Student: The target is a helix-turn-helix transcriptional regulator from Gammaproteobacteria: MVHISFSRNFKSANGISFNTWLINARLNQSLELLESTNLAVTEVSEKAGFSSEQIYRKHFVQKYGIAPKAWKKMFKSKSTR

The starting antibody Fv, numbered sequentially along each chain, is: VH: QVQLVQSGAEVKKPGSSVKVSCKASGGTFSEYAISWVRQAPGQGLEWMGGIILIYDATNYAQKFQGRVTITADESTSTAYMELSSLRSEDTAVYYCARGLDVGNPHIFGYWGRGTLVTVSS VL: DIQMTQSPSTLSASVGDRVTITCRASEGIRFFLAWYQQKPGKAPKLLIYKASTLQSGVPSRFSGSRSGTEFTLTISSLQPDDFATYYCQQNLPVPLTFGGGTKVEIK

In silico complex, binder last:
């Protein structure tokens, strides 16, 4: 009951579900990890709070249009070359 | 020098489809993003979607999901945008645009001249 | 989807004026903001990317800045060639979205 009530109140107040908000926050944090560290994508997914790398990749591609490894490669190659 | 050459203007009836082509030169075609941006008369710019072949990435704006199909042919360095179930509101100039470089795929550094699509009953 | 609120929609100015155009993103987009110039009958032209990086060949009178989710394009001294429509564009999440445009006209 409290979980259902929280979710309804959160969506009413914020215009999106709590789960969607949380996923977006985790994805945003993962961009900083991909850009500022040499962590493997598996480690990035864990530190950003995803239950698996596969789930992380799915949400990341859905939001940003390219895979996390591709993001890391594009950002790193620009900064080093 | 990067050039994007688009197919010519089209006049279409409501309910039909249109397929606009964009032939790119300069650089390796599969590594760069090709996006489609439209502009209705007197209106602003609207991103429809884009493709990056090397990453198997094809993305569509939600507004066009189900009506737009973006494809590319690496052998001819040509991207295509097909818009189905045309309505009068789809009358616009359709631009293709290429990412500035491989690290900046969604910064539109190069543009085609545009293709006017007119949808009239 | 991220909404880009661009203001003003129209701006009247004279040659030599300092012109300021703003865009506000509906949520954080970090530095993923580009500015384009468009003249009638022509395709847009990239001016600035990553909020403040000037594209090659663009005059130094153009500059971009960011404060949180608010982005500003400044033309320090307006020239005759600068009468055009200007668009901001966010490029962090898909779908990529543009501001509504700012038409800069001769006063």
């Amino acid at each position: 009951m409290v979980h259902i009530s929280f979710s309804r109140n959160f969506k009413s107040a914020n215009g999106i579900s709590f789960n969607t908000w949380l996923i977006n926050a985790r994805l945003n944090q993962s961009l900083e990890l991909l850009e500022s560290t040499n962590l493997a994508v598996t480690e990035v997914s864990e530190k950003a709070g995803f239950s698996s790398e596969q789930i992380y990749r799915k949400h990341f591609v859905q939001k940003y249009g390219i895979a996390p490894k591709a993001w890391k490669k594009m950002f790193k190659s620009k900064s080093t070359r | 020098q990067v050039q994007l050459v688009q197919s010519g203007a089209e006049v279409k009836k409501p309910g039909s489809s249109v397929k606009v082509s964009c032939k790119a030169s300069g650089g390796t075609f599969s590594e760069y993003a090709i996006s489609w941006v439209r502009q209705a008369p007197g209106q602003g710019l609207e991103w429809m979607g884009g493709i990056i072949l090397i990453y198997d990435a094809t993305n569509y704006a939600q507004k066009f999901q189900g009506r737009v199909t973006i494809t590319a042919d690496e052998s001819t360095s040509t991207a295509y945008m097909e818009l189905s179930s045309l309505r009068s509101e789809d009358t616009a100039v359709y631009y293709c645009a290429r990412g500035l470089d491989v690290g900046n795929p969604h910064i539109f550094g190069y543009w085609g001249r545009g293709t006017l699509v007119t949808v009239s009953s | 989807d991220i909404q880009m609120t661009q203001s003003p929609s129209t701006l009247s100015a004279s040659v030599g004026d300092r012109v300021t155009i703003t865009c506000r993103a509906s949520e954080g987009i970090r530095f993923f903001l580009a500015w384009y110039q468009q003249k009638p009958g022509k395709a847009p032209k990239l001016l600035i990317y990553k909020a403040s990086t000037l594209q090659s060949g663009v005059p130094s009178r153009f500059s971009g800045s960011r404060s949180g989710t608010e982005f500003t394009l400044t033309i320090s001294s307006l020239q005759p060639d600068d009468f055009a429509t200007y668009y901001c564009q966010q490029n962090l999440p898909v779908p990529l979205t543009f501001g509504g445009g700012t038409k800069v006209e001769i006063k």

Tutor: Every structure and binding outcome here is a computer prediction, not a measurement.

Student: What does light R30→F do? The arginine forms a salt bridge with target E35.

Tutor: Predicted affinity falls sharply, and no reliable pose emerges. Phenylalanine cannot pair with a carboxylate, so the lost charge is the likely cause.

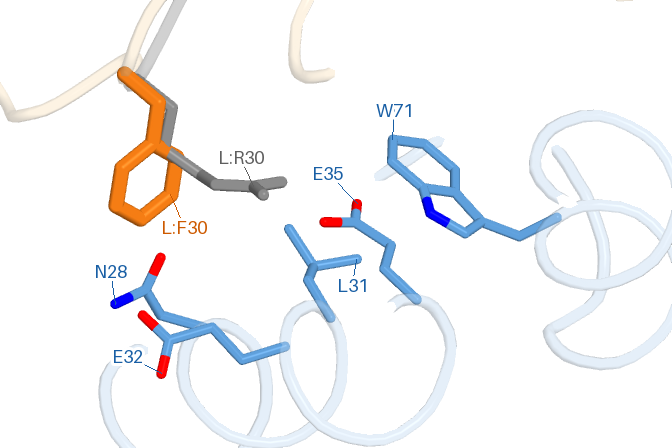
Light R30→F overlaid on the earlier pose near target L31 and E35, with the old side chain gray, the new one orange and target residues blue. Only one of the repeated predictions is pictured each time, with dashes for its possible hydrogen bonds; the discussion ignores those that don't recur across predictions.

Student: What about light E27→T + L92→Y? The glutamate pairs with target K63, and the leucine rests against target Y64 and W71.

Tutor: Predicted affinity is lower, and the pose is uncertain. Threonine gives up the charge and tyrosine may crowd the aromatic rings; either could be responsible.

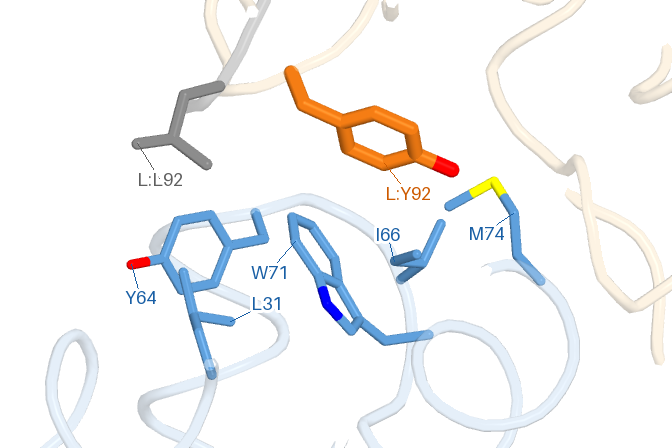
Light L92→Y beside target L31, Y64 and W71.

Student: And light R30→N + Y49→F? The arginine pairs with target E35, while the framework tyrosine has no steady contact.

Tutor: There is a large fall in predicted affinity, with no dependable pose. Asparagine is short and neutral, so I suspect the missing salt bridge again, though the substitutions are not separated.

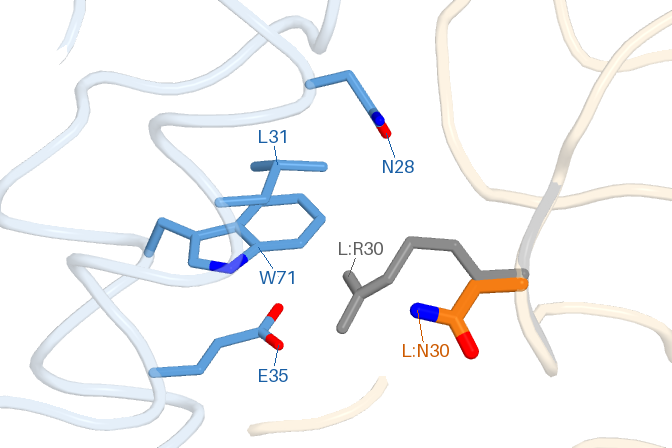
Light R30→N overlaid on the earlier pose near target L31 and E35.

Student: Heavy G103 only grazes target M74. What happens with G103→D?

Tutor: Predicted affinity is about unchanged. The aspartate lies against the methionine, but a charged group probably gains little from that nonpolar neighbor. The glycine stays.

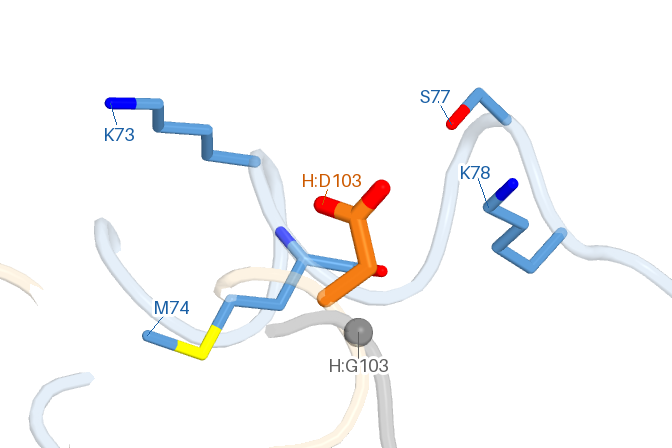
Heavy G103→D near target K73 and M74.

Student: Light P93 sits against target K63 and Y64. How does P93→V fare?

Tutor: Predicted affinity rises, making this the best design so far. Valine keeps the same partners, while light V94 stops packing against target Y64. The contacts don't explain the gain, though removing the proline ring may let the loop settle more comfortably.

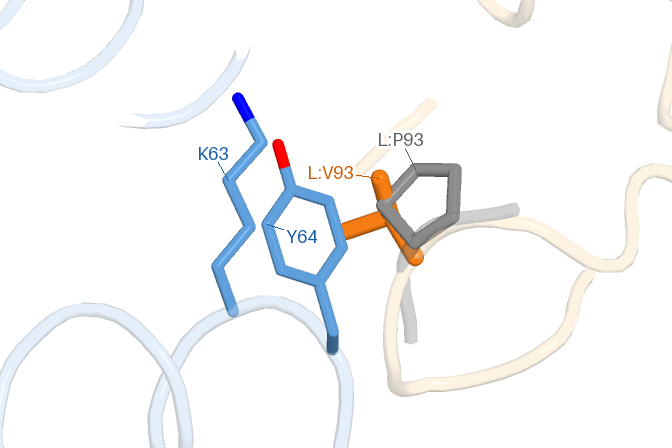
Light P93→V against target K63 and Y64.

Student: With that valine in place, what of light L92→T, at the leucine touching target Y64 and W71?

Tutor: Predicted affinity is much lower, and the binder has no convincing placement. Threonine is shorter and more polar, so this aromatic patch seems to need leucine's hydrophobic reach.

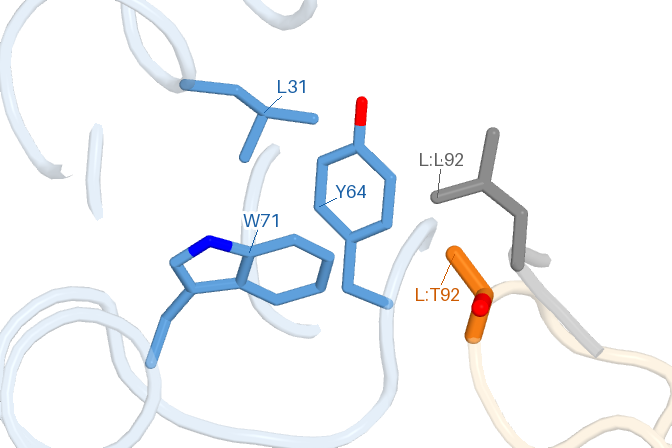
Light L92→T among target L31, Y64 and W71.

Student: Next is light L92→Y + V93→D. The leucine contacts target Y64 and W71, and the valine target K63 and Y64.

Tutor: Predicted affinity falls steeply, without a trustworthy pose. Tyrosine may be too bulky, and aspartate may be costly to bury against a ring, even with a lysine nearby. This step cannot divide the blame.

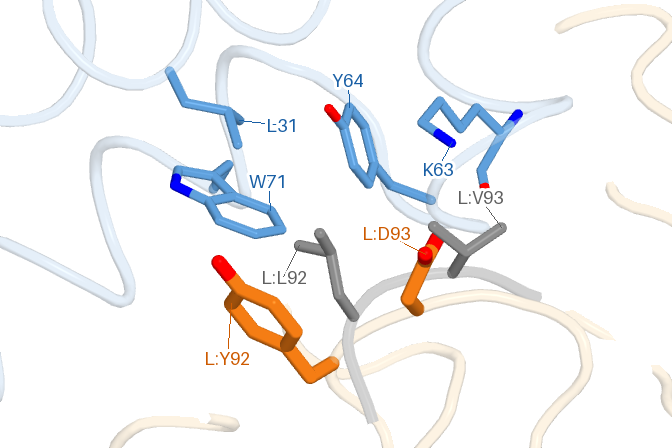
Light L92→Y + V93→D near target K63, Y64 and W71.

Student: In the best design so far, neither heavy N104 nor light E27 holds a steady contact. What about heavy N104→Y + light E27→Q?

Tutor: That lowers predicted affinity. The tyrosine reaches target M74, and the glutamine finds no lasting partner. The pose shifts: heavy P105 trades target M74 for I66, and heavy N59 stops packing on target G65. The rearrangement may cost more than the new contacts return.

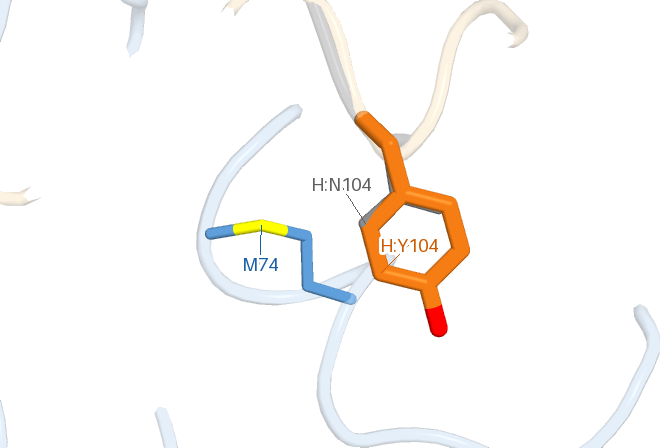
Heavy N104→Y beside target M74, with the old binder overlaid on the new pose.

Student: Heavy Y55 lies against target A70. What does Y55→R give?

Tutor: A far lower predicted affinity, and no settled pose. A flat ring probably suits this small nonpolar spot better than a flexible, charged chain, which target K73 might also repel.

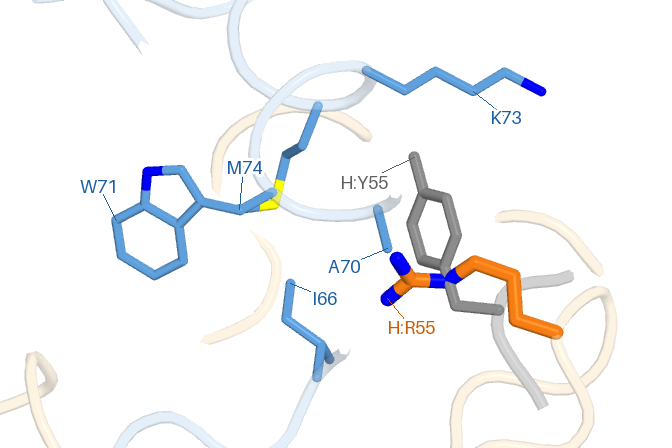
Heavy Y55→R overlaid on the earlier pose near target A70, K73 and M74.

Student: And light R30→N + K50→Q? The arginine still pairs with target E35, and the lysine has no stable partner.

Tutor: Predicted affinity falls a long way, leaving the pose unresolved. The glutamine's share is unknown, but the result fits the other losses of that salt bridge.

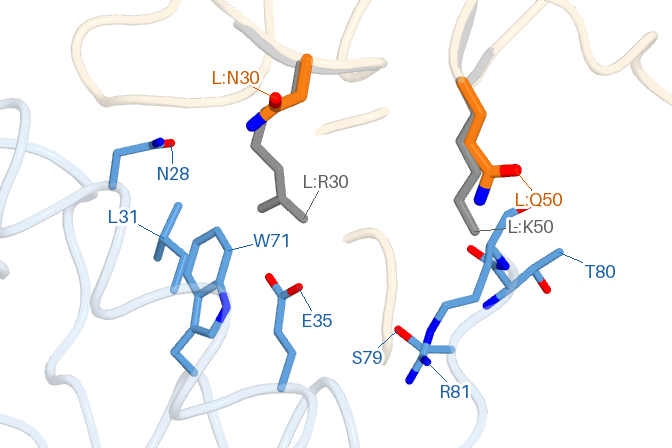
Light R30→N + K50→Q overlaid on the earlier pose near target E35, W71 and R81.

Student: Suppose we combine heavy Y55→L + G103→D, where the tyrosine touches target A70 and the glycine skims target M74.

Tutor: Predicted affinity is far lower, with no credible pose. The aspartate alone made little difference earlier, which points to the leucine. Hydrophobicity without the ring is apparently not enough.

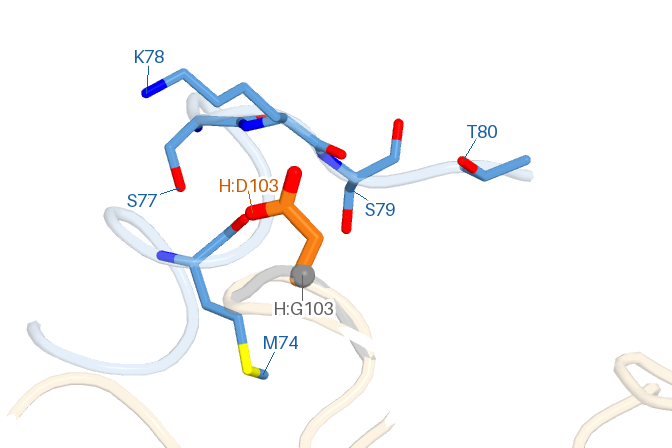
Heavy G103→D overlaid on the earlier pose near target M74 and K78.

Student: What about heavy I54→E + light Q55→E? Neither old residue touches the target consistently.

Tutor: Predicted affinity is higher, and the pair joins the best design so far. Light E55 forms a salt bridge with target R81, while heavy E54 just brushes target K73. The pose shifts, so heavy Y55 hydrogen-bonds to target K73 and heavy N59 leaves target G65. Acids plausibly complement this basic end of the target, though neither earns the credit alone.

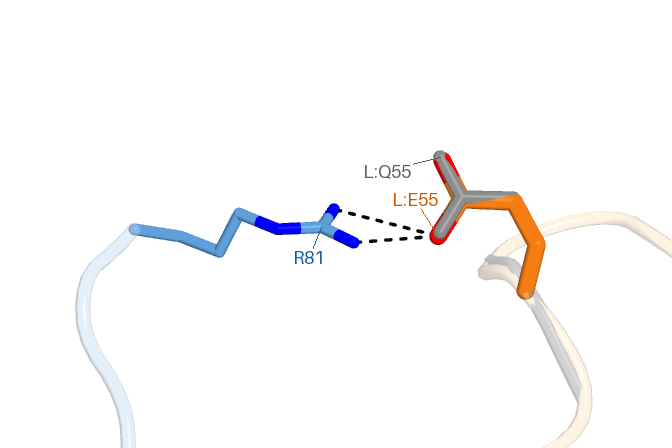
Light Q55→E beside target R81, with the old binder overlaid on the new pose.

Student: Heavy N59 now hydrogen-bonds to the backbone of target V61, and light R30 pairs with target E35. How does heavy N59→D + light R30→P do?

Tutor: Predicted affinity falls heavily, and no pose is well supported. Proline removes the charge and may distort the loop, while aspartate lacks asparagine's side-chain hydrogen-bond donor. Both could contribute.

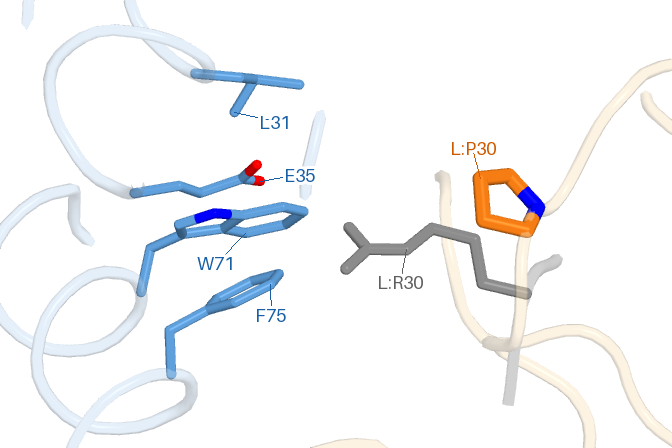
Light R30→P near target L31, E35 and W71.

Student: And heavy D101→E + light Y49→N? The aspartate lightly touches target T80 and R81, and the tyrosine grazes R81.

Tutor: The fall in predicted affinity is large. The glutamate only brushes target R81, and the asparagine has no steady contact. Heavy L100 also loses its packing on R81, and heavy I52 its packing on target I66, although other contacts form. The fit around the target's tail may be disturbed.

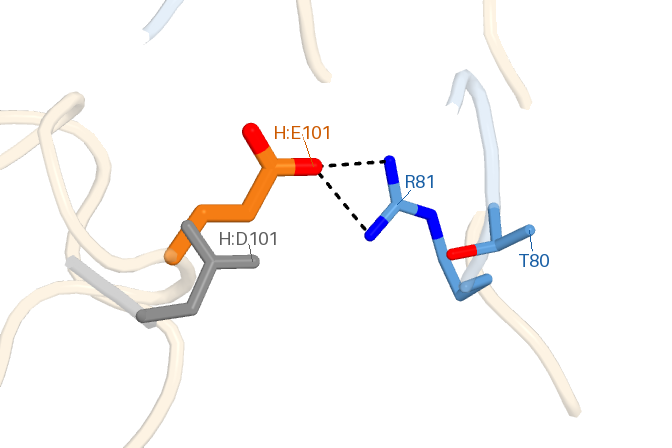
Heavy D101→E near target T80 and R81.

Student: What of heavy P105→L + light Y49→V? The proline rests on target I66, and the tyrosine again grazes target R81.

Tutor: Predicted affinity holds about level, so neither is kept. Leucine preserves the nonpolar contact with target I66, while valine makes no regular contact. The tyrosine therefore looks dispensable, suggesting that the previous loss came from the longer acid or from asparagine specifically.

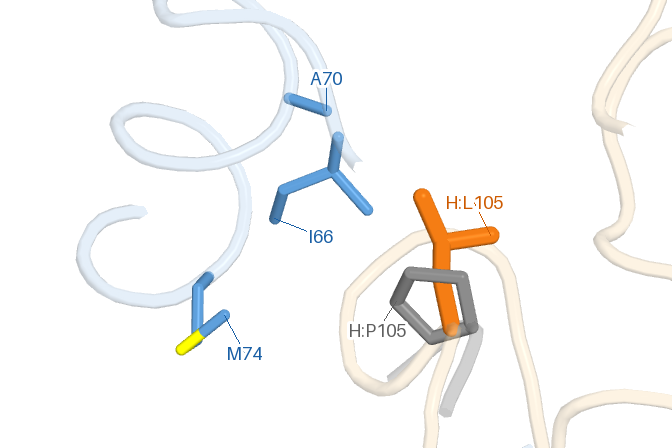
Heavy P105→L near target I66 and M74.

Student: Light F31 contacts target F75, and light F32 contacts target W71 and M74. What happens with light F31→Y + F32→W?

Tutor: Predicted affinity rises, and both enter the best design so far. The tyrosine lies against target E35 and hydrogen-bonds to it, while the tryptophan packs on target W71. Heavy N59 regains its bond to the target G65 backbone, and heavy Y55 swaps its hydrogen bond to target K73 for packing on K73 and M74. The added hydroxyl and the broader ring may each help.

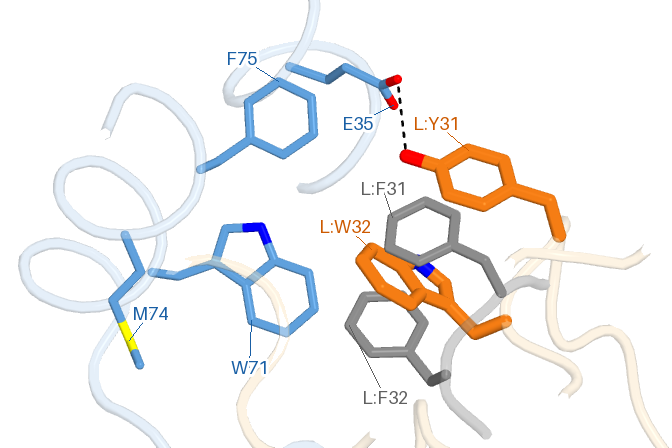
Light F31→Y + F32→W near target E35, W71, M74 and F75.

Student: Heavy R98 makes only glancing contact with target R81. What does R98→I do?

Tutor: Predicted affinity is lower. Isoleucine has no steady contact, and although heavy Y110 gains a hydrogen bond to target R81, heavy Y32 loses one to the target T80 backbone. The arginine may work indirectly, by supporting the neighboring loops.

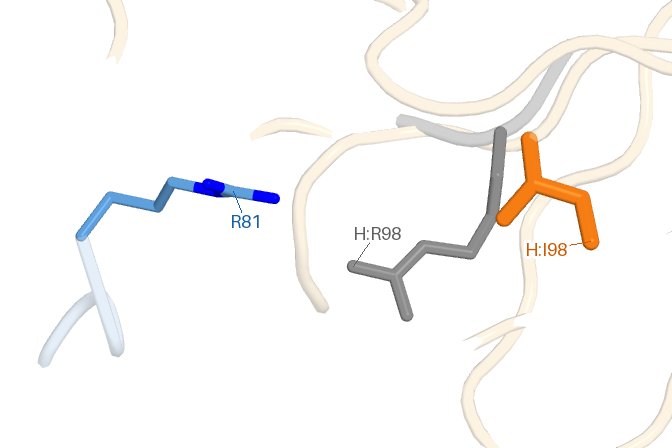
Heavy R98→I near target R81.

Student: And heavy L100→F + P105→N? The leucine lies against target R81, and the proline now against target M74.

Tutor: Predicted affinity falls markedly. Both new residues keep those partners and hydrogen bonds appear at target T80 and R81, but heavy Y55 stops packing on target K73. The contacts explain little here. The ring may be too large, or asparagine too polar where proline and leucine both served.

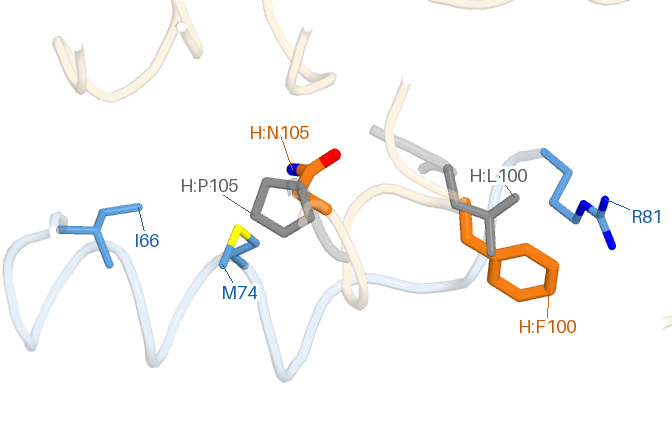
Heavy L100→F + P105→N near target I66, M74 and R81.

Student: Which design comes out best overall?

Tutor: The one carrying heavy I54→E and light F31→Y + F32→W + Q55→E + P93→V. Its predicted affinity is far higher than at the start, and its interface is modelled with confidence: VH: QVQLVQSGAEVKKPGSSVKVSCKASGGTFSEYAISWVRQAPGQGLEWMGGIILEYDATNYAQKFQGRVTITADESTSTAYMELSSLRSEDTAVYYCARGLDVGNPHIFGYWGRGTLVTVSS VL: DIQMTQSPSTLSASVGDRVTITCRASEGIRYWLAWYQQKPGKAPKLLIYKASTLESGVPSRFSGSRSGTEFTLTISSLQPDDFATYYCQQNLVVPLTFGGGTKVEIK

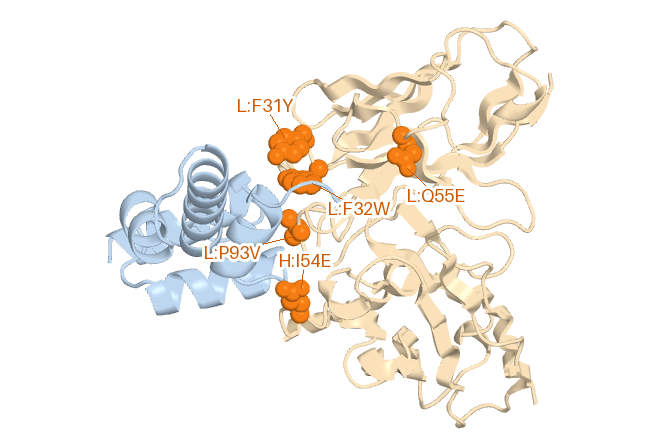
The final complex, with the target pale blue, the binder pale orange and side chains that differ from the start as orange spheres.

Student: So what does this target want from a binder?

Tutor: The predictions favor a nonpolar core ringed by matching charges. In the core, light L92 fits against target L31, Y64 and W71, light V93 against target K63 and Y64, and light W32 against target W71. Heavy Y55 lays its ring across target A70, K73 and M74, and heavy position 105 appears to suit a nonpolar residue.

Around that core, target E35 favors a positive partner at light R30, supported by a hydrogen bond from light Y31. In the final model, target K63, K73 and R81 pair with acids at light E27, heavy E54 and light E55, respectively. Heavy N59 and light V94 hydrogen-bond to the target's backbone, while heavy Y32, L100 and D101 hold its tail.

The predictions argue most clearly against removing the charge of light R30, making light L92 small and polar, or replacing the ring of heavy Y55. They also favor keeping heavy R98, and they counsel caution with longer or bulkier side chains at light 92 and heavy 100, 101 and 104, although those appear only in paired substitutions.